# Changes to an antibody Fv modelled against an HTH cro/C1-type protein

The target is an HTH cro/C1-type domain-containing protein from Oceanospirillaceae.

Target sequence: MQSDNPENACPWNDFESNSQQLDPLVESAIEVRKTLQLTQVKFSRRLGISVRTLRDWEQGRRHPCGAARTLLRCIAKHPDLIS

Starting Fv, with VH and VL each numbered sequentially: VH: EVKLVESGGGLVKPGGSLKLSCAASGFTFSNYSMSWVRQTPEKRLEWVATIFRFGNEIYSLDSVKGRFTFFRDNARNTLYLQMSSLRSEDTAMYFCSRVSGLDYFDYWGQGTLVTVSS VL: DVLMTQTPLSLPVGLGDQASISCRSSQSLLDRDGSYLLEWYLQKPGQSPKLLIYKASDRASGVPDRFSGSGSGTDFTLKISRVEAEDLGVYYCFQTFYDSYTFGGGTKLEIK

Structure prediction before any mutation:
């Protein structure tokens, strides 16, 4: 079970129609990653996701959904959990 | 038909500045991250930068940080590279490319030549 | 930074021959989802690079099946089963796993 869980990322439903803003939860995750001085590769490893999933989130190609949203809320409050 | 057309290359002295443009057509520009890739006279390829679709994040080669500014205008379907403090090692053919959802470059422009020489 | 080492630098072949090009990375390119973030590009004379292979082994759209990619970890190979004149040019491997994306040095495929 080494493949990324597809339940962690959903299609960016607003991607082509109207939104020019990144998911605010992803914006907070980028802030945590930068504060911890981690690359996308290292941050994705700490989160237990593929680097492709993290890059999809940060580039607005997909957005976090399901358990991934809860995880990102948790690390926003407790960034030490993934340091 | 996806098209990417670079312009703005030329001859410049070391320490000089140059602004490159990449005009995009045939796709929804604002849906894609875009990259600059350069090819040296020795035919080596170097990734220079990726600019995310919203312009919110930019990743770039360490050697160009502080000297190159990357930006995009989604309303005009145009990608930009403002170069300053140019060095001889920046001499290259500069390509813009579209970044696929798997981070490979699925479409490339023809390139614009930058020559940095005294 | 991840070093991408291609061998050989130049590969002379006869038309119809098999060709094999090696790419080694200084670190593993295996992502958590089981994929290898390694691509192959071909740059024909006077042209921009074009994608041939992604995820180490998946052919891009329109790429003939005489091109095949394989490998794992740090060692990757591009094979051309029957070289045609249109296959001549410079082949580059490329990694996008680590945040500072890097190309191999290139392998020139040419007629002997």
């Amino acid at each position: 079970m080494q493949s990324d869980n597809p339940e962690n990322a959903c299609p960016w439903n607003d991607f082509e129609s109207n939104s020019q803003q990144l998911d605010p939860l992803v914006e907070s995750a980028i802030e945590v990653r930068k504060t911890l001085q981690l690359t996308q590769v290292k941050f994705s490893r700490r989160l237990g996701i593929s680097v492709r999933t993290l890059r999809d989130w940060e580039q607005g190609r997909r957005h976090p959904c399901g358990a991934a949203r809860t995880l990102l809320r948790c690390i926003a409050k407790h960034p030490d959990l993934i340091s | 038909e996806v098209k990417l057309v670079e312009s703005g290359g030329g001859l410049v002295k070391p320490g000089g500045s140059l602004k490159l443009s990449c005009a995009a057509s045939g796709f929804t520009f604002s849906n894609y991250s875009m990259s600059w890739v350069r090819q040296t006279p020795e035919k080596r390829l170097e990734w220079v930068a990726t600019i995310f679709r919203f312009g919110n994040e930019i990743y770039s080669l360490d050697s160009v940080k502080g000297r190159f500014t990357f930006f995009r205008d989604n309303a005009r379907n145009t990608l930009y590279l403002q170069m300053s403090s140019l060095r001889s090692e920046d001499t290259a053919m500069y390509f813009c490319s579209r970044v696929s959802g798997l981070d490979y470059f699925d479409y490339w422009g023809q390139g614009t030549l930058v020559t940095v020489s005294s | 930074d991840v070093l991408m080492t291609q061998t050989p630098l130049s590969l002379p072949v006869g038309l119809g021959d098999q060709a094999s090009i090696s790419c080694r990375s200084s670190q593993s390119l295996l992502d958590r989802d089981g994929s290898y973030l390694l691509e192959w590009y071909l740059q024909k004379p006077g042209q921009s690079p074009k994608l041939l292979i992604y995820k180490a082994s998946d052919r891009a759209s329109g790429v003939p099946d005489r091109f095949s990619g394989s490998g794992s970890g740090t060692d990757f190979t591009l094979k051309i089963s029957r070289v045609e004149a249109e296959d001549l040019g410079v082949y580059y491997c490329f990694q996008t796993f680590y945040d500072s994306y890097t190309f191999g040095g290139g392998t020139k495929l040419e007629i002997k």

All structures and effects described here come from a prediction model and may not reflect real binding.

## VH N31Y

The first mutant replaces VH N31, a CDR-H1 residue that only grazes target E16. After this change, the Fv is predicted to bind about as before, and the starting design remains the parent. The tyrosine merely brushes target N18, so its ring apparently finds little surface to bury.

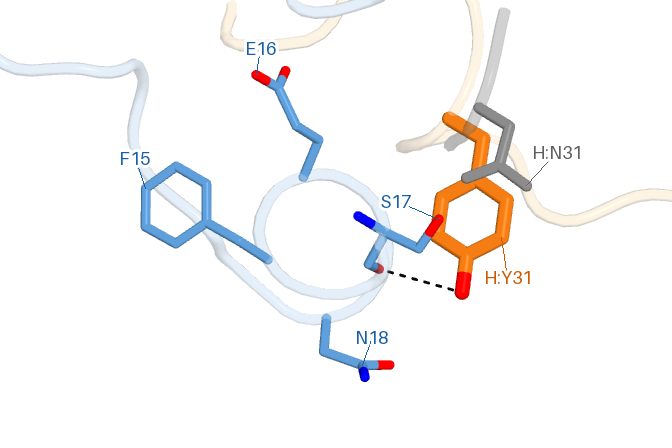
VH N31Y beside target F15, E16, S17 and N18, with the old side chain gray, the new one orange and the target blue. Throughout, dashed lines are the polar contacts of just the one model drawn; the discussion ignores those that don't recur across predictions.

## VL D31V

VL D31, in CDR-L1, rests against target S50 and hydrogen-bonds to the backbone of V51 and R52. When valine is modelled here, the complex is greatly destabilized, and the change is dropped. No reliable binding mode emerges. The aspartate appears to cap the start of a target helix, where backbone NH groups need acceptors that valine cannot supply.

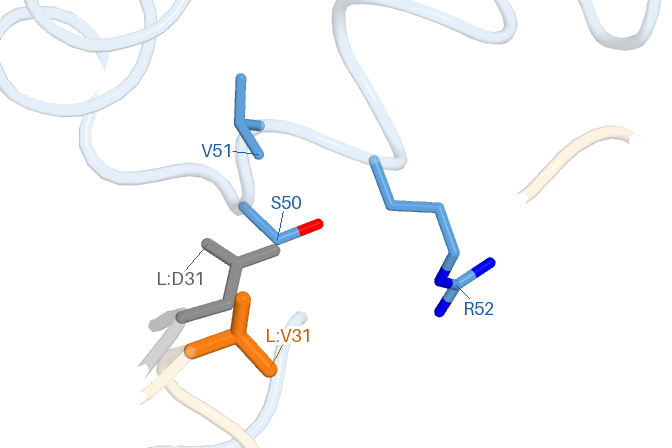
VL D31V laid onto the parent's pose, with target S50, V51 and R52.

## VH S33T and VL R32N

VH S33, in CDR-H1, hydrogen-bonds to target Q59. VL R32, in CDR-L1, lies along the target loop G48–S50 and bonds to the G48 backbone. Once they become threonine and asparagine, the predicted interaction is essentially preserved, and the parent stays.

Threonine keeps the bond to Q59 and adds close contact with it. Asparagine lies against I49 and S50 and bonds to the I49 backbone instead. Each seems to do much the same job as its predecessor.

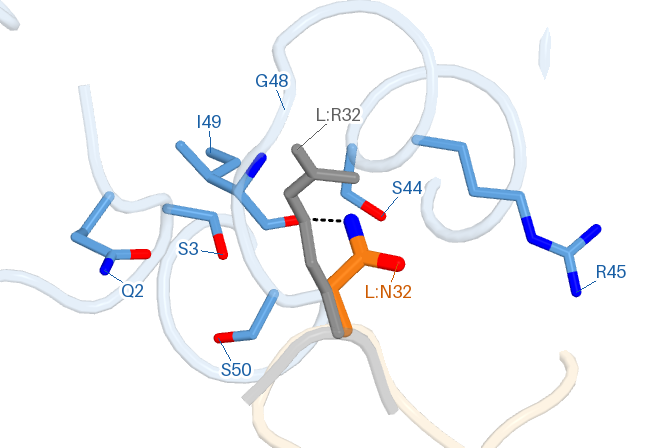
VL R32N among target residues including R45, G48, I49 and S50.

## VL R32F

Here VL R32 alone is changed, exchanging the side chain that follows target G48–S50 for an aromatic one. The computed affinity roughly equals the parent's, and the change is not kept. Phenylalanine covers G48 and I49 without a hydrogen bond, while VL D31 loses its bond to the R52 backbone. The position seems to need neither a positive charge nor its bond to G48.

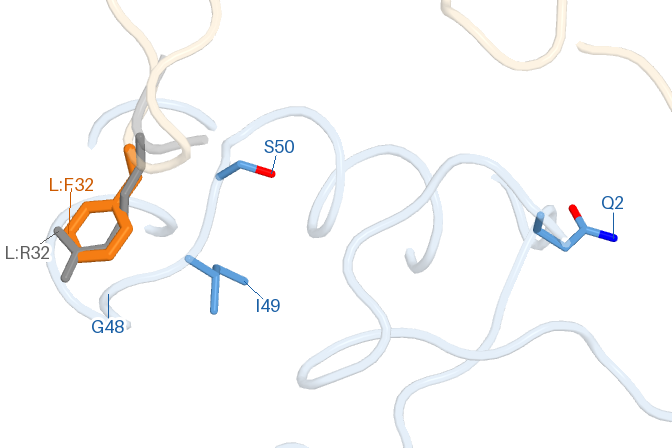
VL R32F with target Q2, G48, I49 and S50.

## VH N56K

VH N56, in CDR-H2, makes only glancing contact with target L22 and E58. The lysine mutant is expected to bind on par with the parent, which is retained. Lysine reaches target E27 to form a salt bridge, and VH F54 gains contact with S19. An ion pair at the rim may repay little more than the cost of shedding water and ordering a flexible side chain.

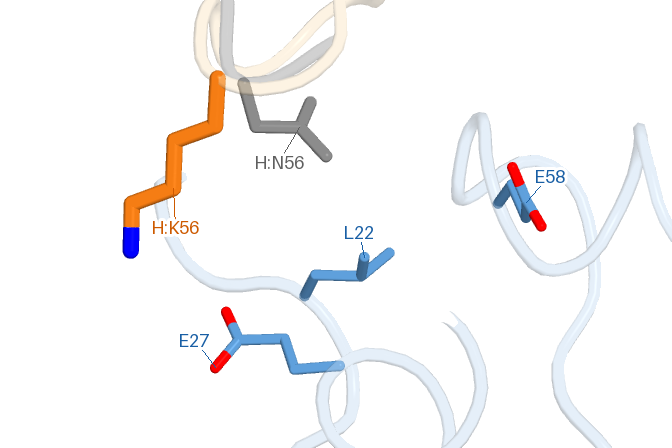
VH N56K with target L22, E27 and E58.

## VH L102F and VL F97D

This mutant pairs L102F in CDR-H3 with F97D in CDR-L3. VH L102 skims target R52, while VL F97 sits against V41 and V51 and bonds to R55 through its backbone. Set against the parent, the pair gives weaker predicted binding and is discarded.

VH F102 contacts target M1 and R52, and VL D97 forms a salt bridge with R45. However, position 97 no longer covers the valines, VL D99 lets go of Q40, and VL D31 exchanges its bond to R52 for one to S50. Lost hydrophobic contact is a plausible cause, though neither change is tested alone.

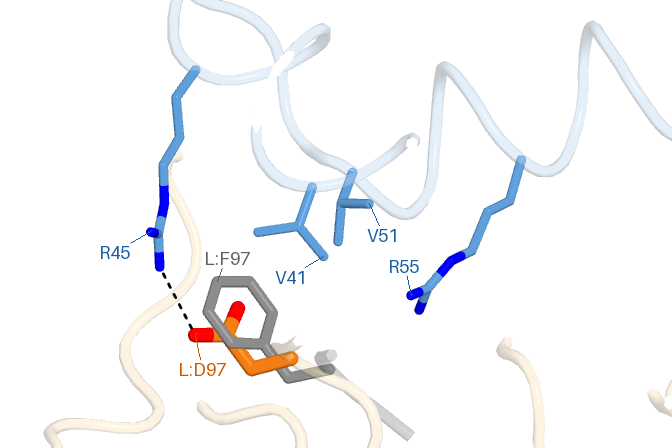
VL F97D with target V41, R45, V51 and R55.

## VH R53H and VL Y101E

VH R53, in CDR-H2, lies against target Q59 and G60 and bonds to the backbone of F15 and G60. VL Y101, in CDR-L3, rests on target R55. After their replacement by histidine and glutamate, the Fv is predicted to bind more loosely, so both original residues stay.

The shorter histidine reaches only Q59, bonding to its backbone. Glutamate makes no lasting contact, despite the opposite charge of R55, and VL D99 loses its bond to V41. Either change could account for the decline.

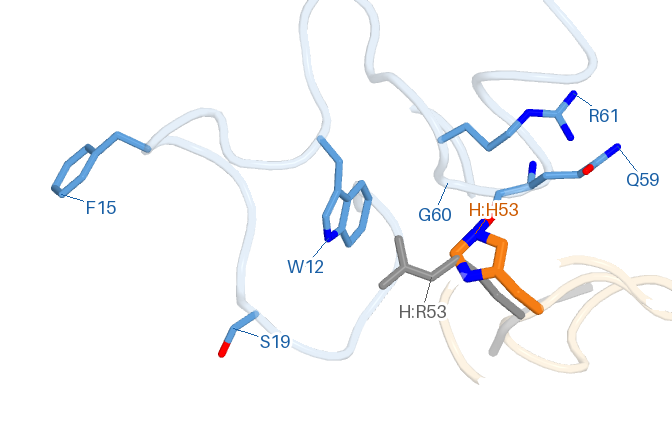
VH R53H with target residues including F15, Q59, G60 and R61.

## VH F52V and VL D31Y

VH F52, in CDR-H2, lies against target E58 and Q59, and VL D31 holds the backbone of V51 and R52. When valine and tyrosine are modelled in their respective places, the complex is severely destabilized, and neither is kept.

The model finds no dependable placement for the Fv. Since D31V alone has a similar effect, losing the aspartate could be enough, and the cost of F52V remains unknown.

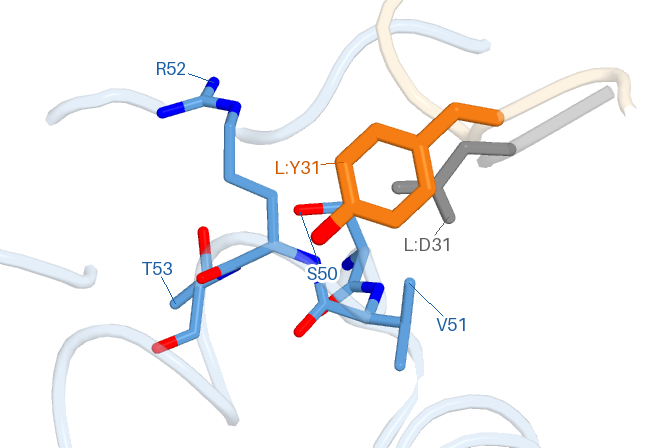
VL D31Y laid onto the parent's pose, with target S50, V51, R52 and T53.

## VH S100I

VH S100, in CDR-H3, is in marginal contact with target R61. Once it becomes isoleucine, the predicted interaction is undermined, and serine is retained. Isoleucine has no steady partner on the target, so the contacts explain little. A bulky, branched side chain may disturb the shape of the loop.

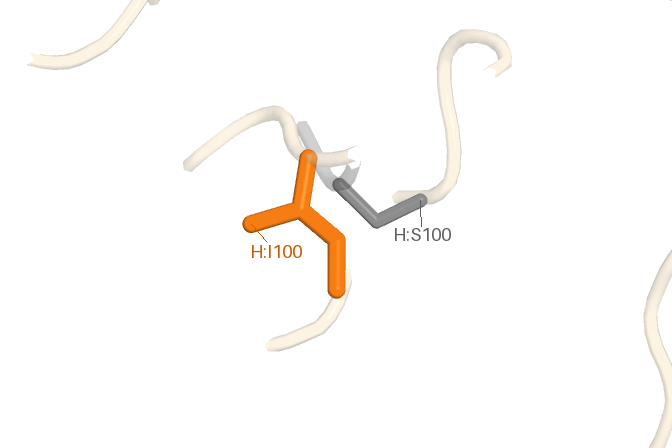
VH S100I, with no target residue near enough to be drawn.

## VH G101R

The next CDR-H3 residue, VH G101, just reaches target D56 and R61. The predicted affinity conferred by arginine exceeds the parent's, and this mutant becomes the new parent.

The arginine lies against target W12 and forms a salt bridge with D14. A guanidinium group suits both an aromatic face and a carboxylate, so the gain probably comes from engaging a patch that glycine cannot reach.

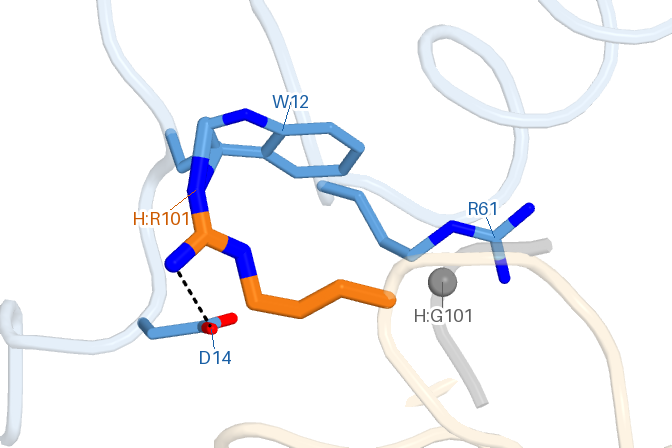
VH G101R with target W12, D14 and R61.

## VL S100P

VL S100, in CDR-L3, has no persistent contact with the target. The proline mutant is expected to bind more weakly than the new parent, and it is set aside.

Proline makes no lasting contact either, but its neighbour VL D99 loses contact with T39 and Q40, including the bond to the Q40 backbone. New bonds from VL Y98 to R45 and from VH Y59 to Q40 apparently fail to compensate. Proline's restricted backbone probably reshapes the loop that positions D99.

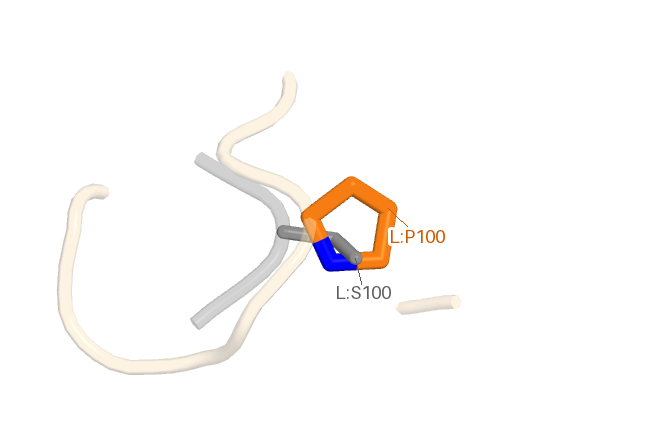
VL S100P, with no target residue within drawing range.

## VH Y32K

VH Y32, in CDR-H1, also lacks a steady partner on the target. Compared with the parent, the lysine mutant has lower predicted affinity and is not carried forward. Lysine forms no stable contact, and VH D103 gains a hydrogen bond to Q59, so the contacts do not explain the loss. The ring may help support the surrounding loops.

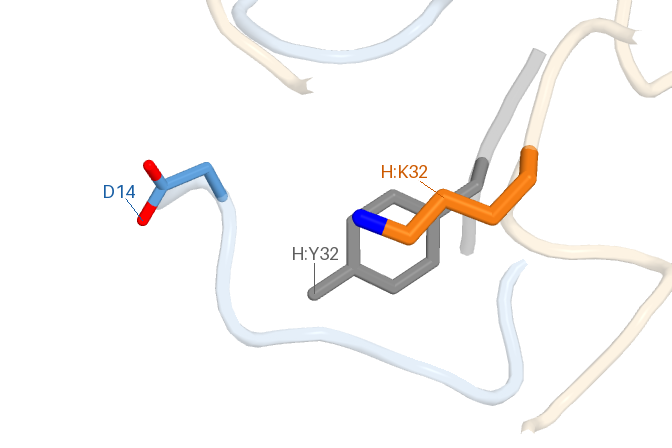
VH Y32K with target D14.

## VL D31N

In the current parent, VL D31 touches target S50 and V51 and still bonds to the backbone of V51 and R52. After the change to asparagine, the Fv is predicted to bind far more loosely, and aspartate stays.

No trustworthy pose is found, although the two side chains are almost the same size. Asparagine is neutral and trades an acceptor oxygen for a donor. This suggests that the carboxylate itself matters, as it would at the partially positive end of a helix.

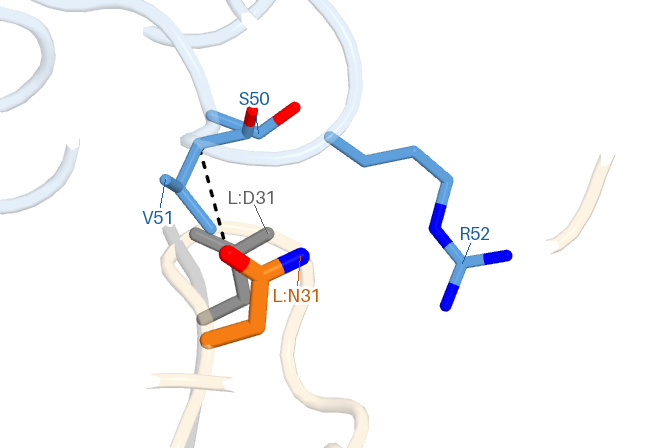
VL D31N with target S50, V51 and R52.

## VL D31R

This mutant reverses the charge of VL D31, the residue facing target S50–R52. When arginine is modelled there, the complex is strongly destabilized, and the parent is unchanged.

The Fv adopts a different pose, with the arginine against target L36 and Q37, bonded to the backbone of L36 and S83, and close to the like charge of R46. A long, positive hydrogen-bond donor is presumably incompatible with the backbone NH groups at the original site.

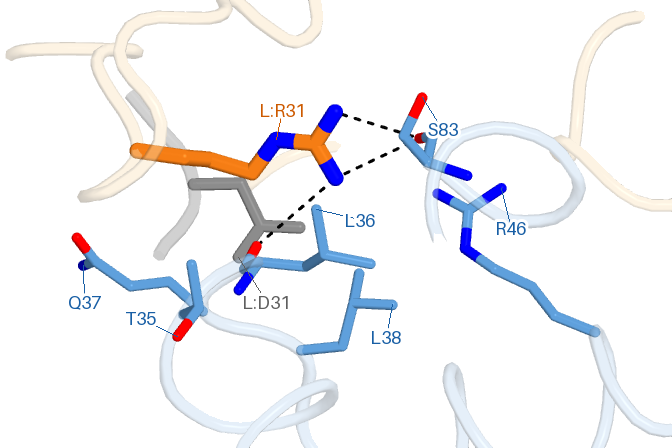
VL D31R with the parent laid onto the new pose, near target residues including L36, Q37, R46 and S83.

## VL Y98L

VL Y98, in CDR-L3, lightly touches target V41, R45 and R55 in the parent. Once it becomes leucine, the predicted interaction is weakened, and tyrosine is kept. Leucine does settle against V41, so the contacts offer no clear explanation. A broad ring with a polar tip may suit a site flanked by arginines better than an aliphatic group does.

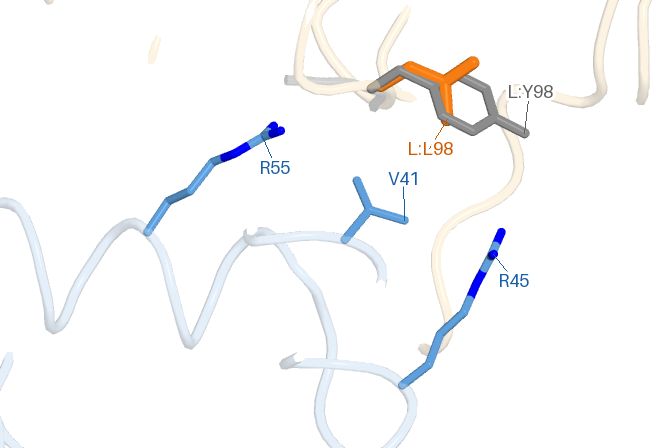
VL Y98L with target V41, R45 and R55.

## VL D99T

VL D99, in CDR-L3, rests against target T39 and Q40, bonds to the backbone of Q40 and V41, and forms a salt bridge with R55. The affinity predicted with threonine trails the parent's, and the change is dropped.

Threonine only brushes Q40 and R55. Elsewhere, VH Y59 gains bonds to Q40 and E58, and the VH S100 backbone gains one to R61. These seem unable to replace a carboxylate that both caps a helix and pairs with an arginine.

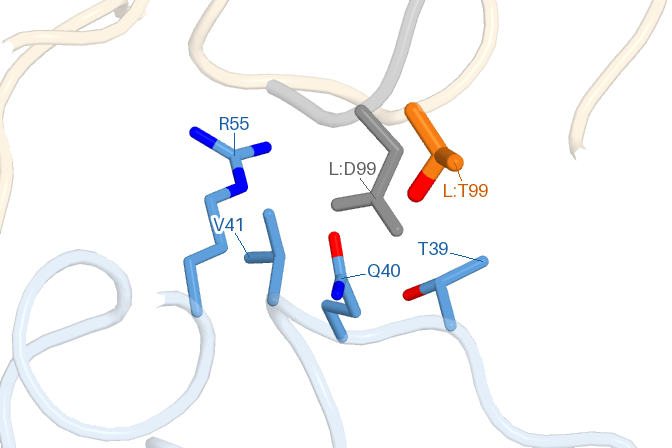
VL D99T with target T39, Q40, V41 and R55.

## VL D31E

Glutamate keeps the charge of VL D31, the partner of the target's V51 and R52 backbone, and adds a methylene group. This mutant is expected to bind much more weakly than the parent and is not adopted. Again, no convincing pose emerges. Together with D31N, this suggests that the site requires both the charge and the short reach of aspartate.

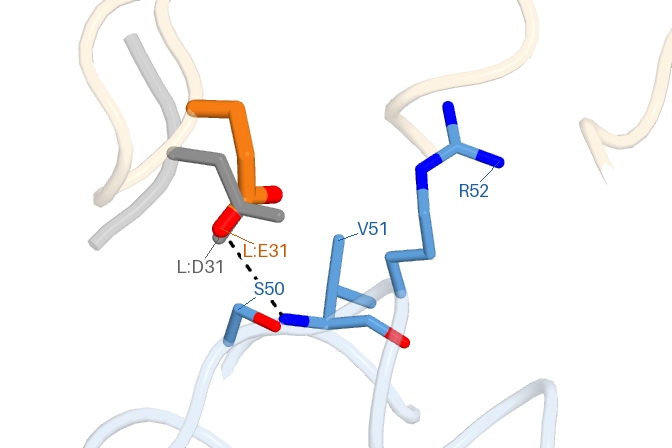
VL D31E with target S50, V51 and R52.

## VH S33A and VH F52Y

This mutant removes the hydroxyl of VH S33, which bonds to target Q59, and adds one to VH F52, which lies against E58 and Q59. Relative to the parent, the pair improves predicted binding, and both changes are carried forward.

Alanine keeps only a light touch on Q59. Tyrosine preserves the ring's contacts and adds a hydrogen bond to target Q40. VH Y59 also bonds to Q40 and E58, and the VH S100 backbone to R61, but those bonds appear in the lower-ranked D99T mutant too. The new tyrosine bond is a plausible source of the gain, although the two changes cannot be credited separately.

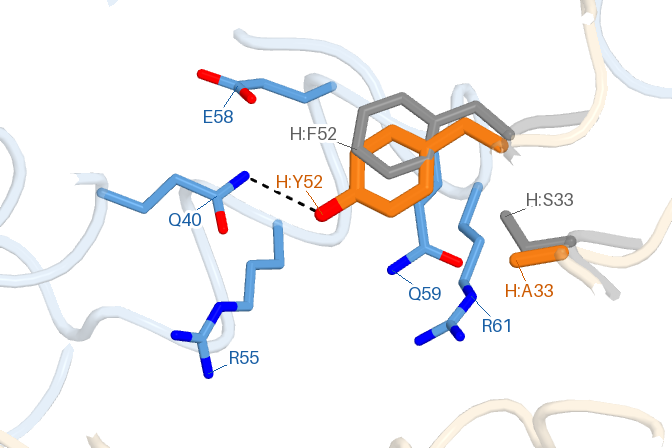
VH F52Y and VH S33A with target Q40, R55, E58, Q59 and R61.

## What the target asks of a binder

The best design carries VH S33A, F52Y and G101R, with VL unchanged. Its predicted binding is far better than that of the starting Fv, and its modelled interface is moderately confident.

Final sequence: VH: EVKLVESGGGLVKPGGSLKLSCAASGFTFSNYAMSWVRQTPEKRLEWVATIYRFGNEIYSLDSVKGRFTFFRDNARNTLYLQMSSLRSEDTAMYFCSRVSRLDYFDYWGQGTLVTVSS VL: DVLMTQTPLSLPVGLGDQASISCRSSQSLLDRDGSYLLEWYLQKPGQSPKLLIYKASDRASGVPDRFSGSGSGTDFTLKISRVEAEDLGVYYCFQTFYDSYTFGGGTKLEIK

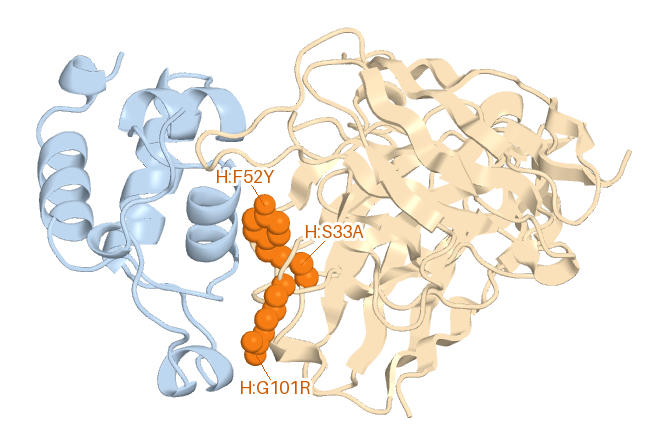
The final complex, with the target pale blue, the Fv pale orange and the changed side chains as orange spheres.

Above all, the predictions favor aspartates facing exposed backbone at the starts of target helices. VL D31 serves V51 and R52, and no replacement tried is tolerated. VL D99 serves Q40 and V41 while pairing with R55. They also favor keeping the aromatic residues around D99: VL F97 over the target's valines, Y98 beside it and Y101 against R55. The evidence for F97 and Y101 comes only from paired changes.

In VH, the predictions favor tyrosine at 52, against E58 and Q59 and bonded to Q40, accompanied by alanine at 33. They favor arginine at 101, whose contact with W12 persists in the final model although its salt bridge to D14 does not. VH R53 holds the G60 backbone, and the unvaried F54, E57, Y59 and D103 add contacts with Q20–L22, R33, K34, Q40 and R61.

VH 31, VH 56 and VL 32 accept other side chains with little predicted effect. The changes to avoid are those that alter the capping aspartates, trade hydrophobic cover for a salt bridge, or risk disturbing the loops, as proline at VL 100, isoleucine at VH 100 and lysine at VH 32 may do.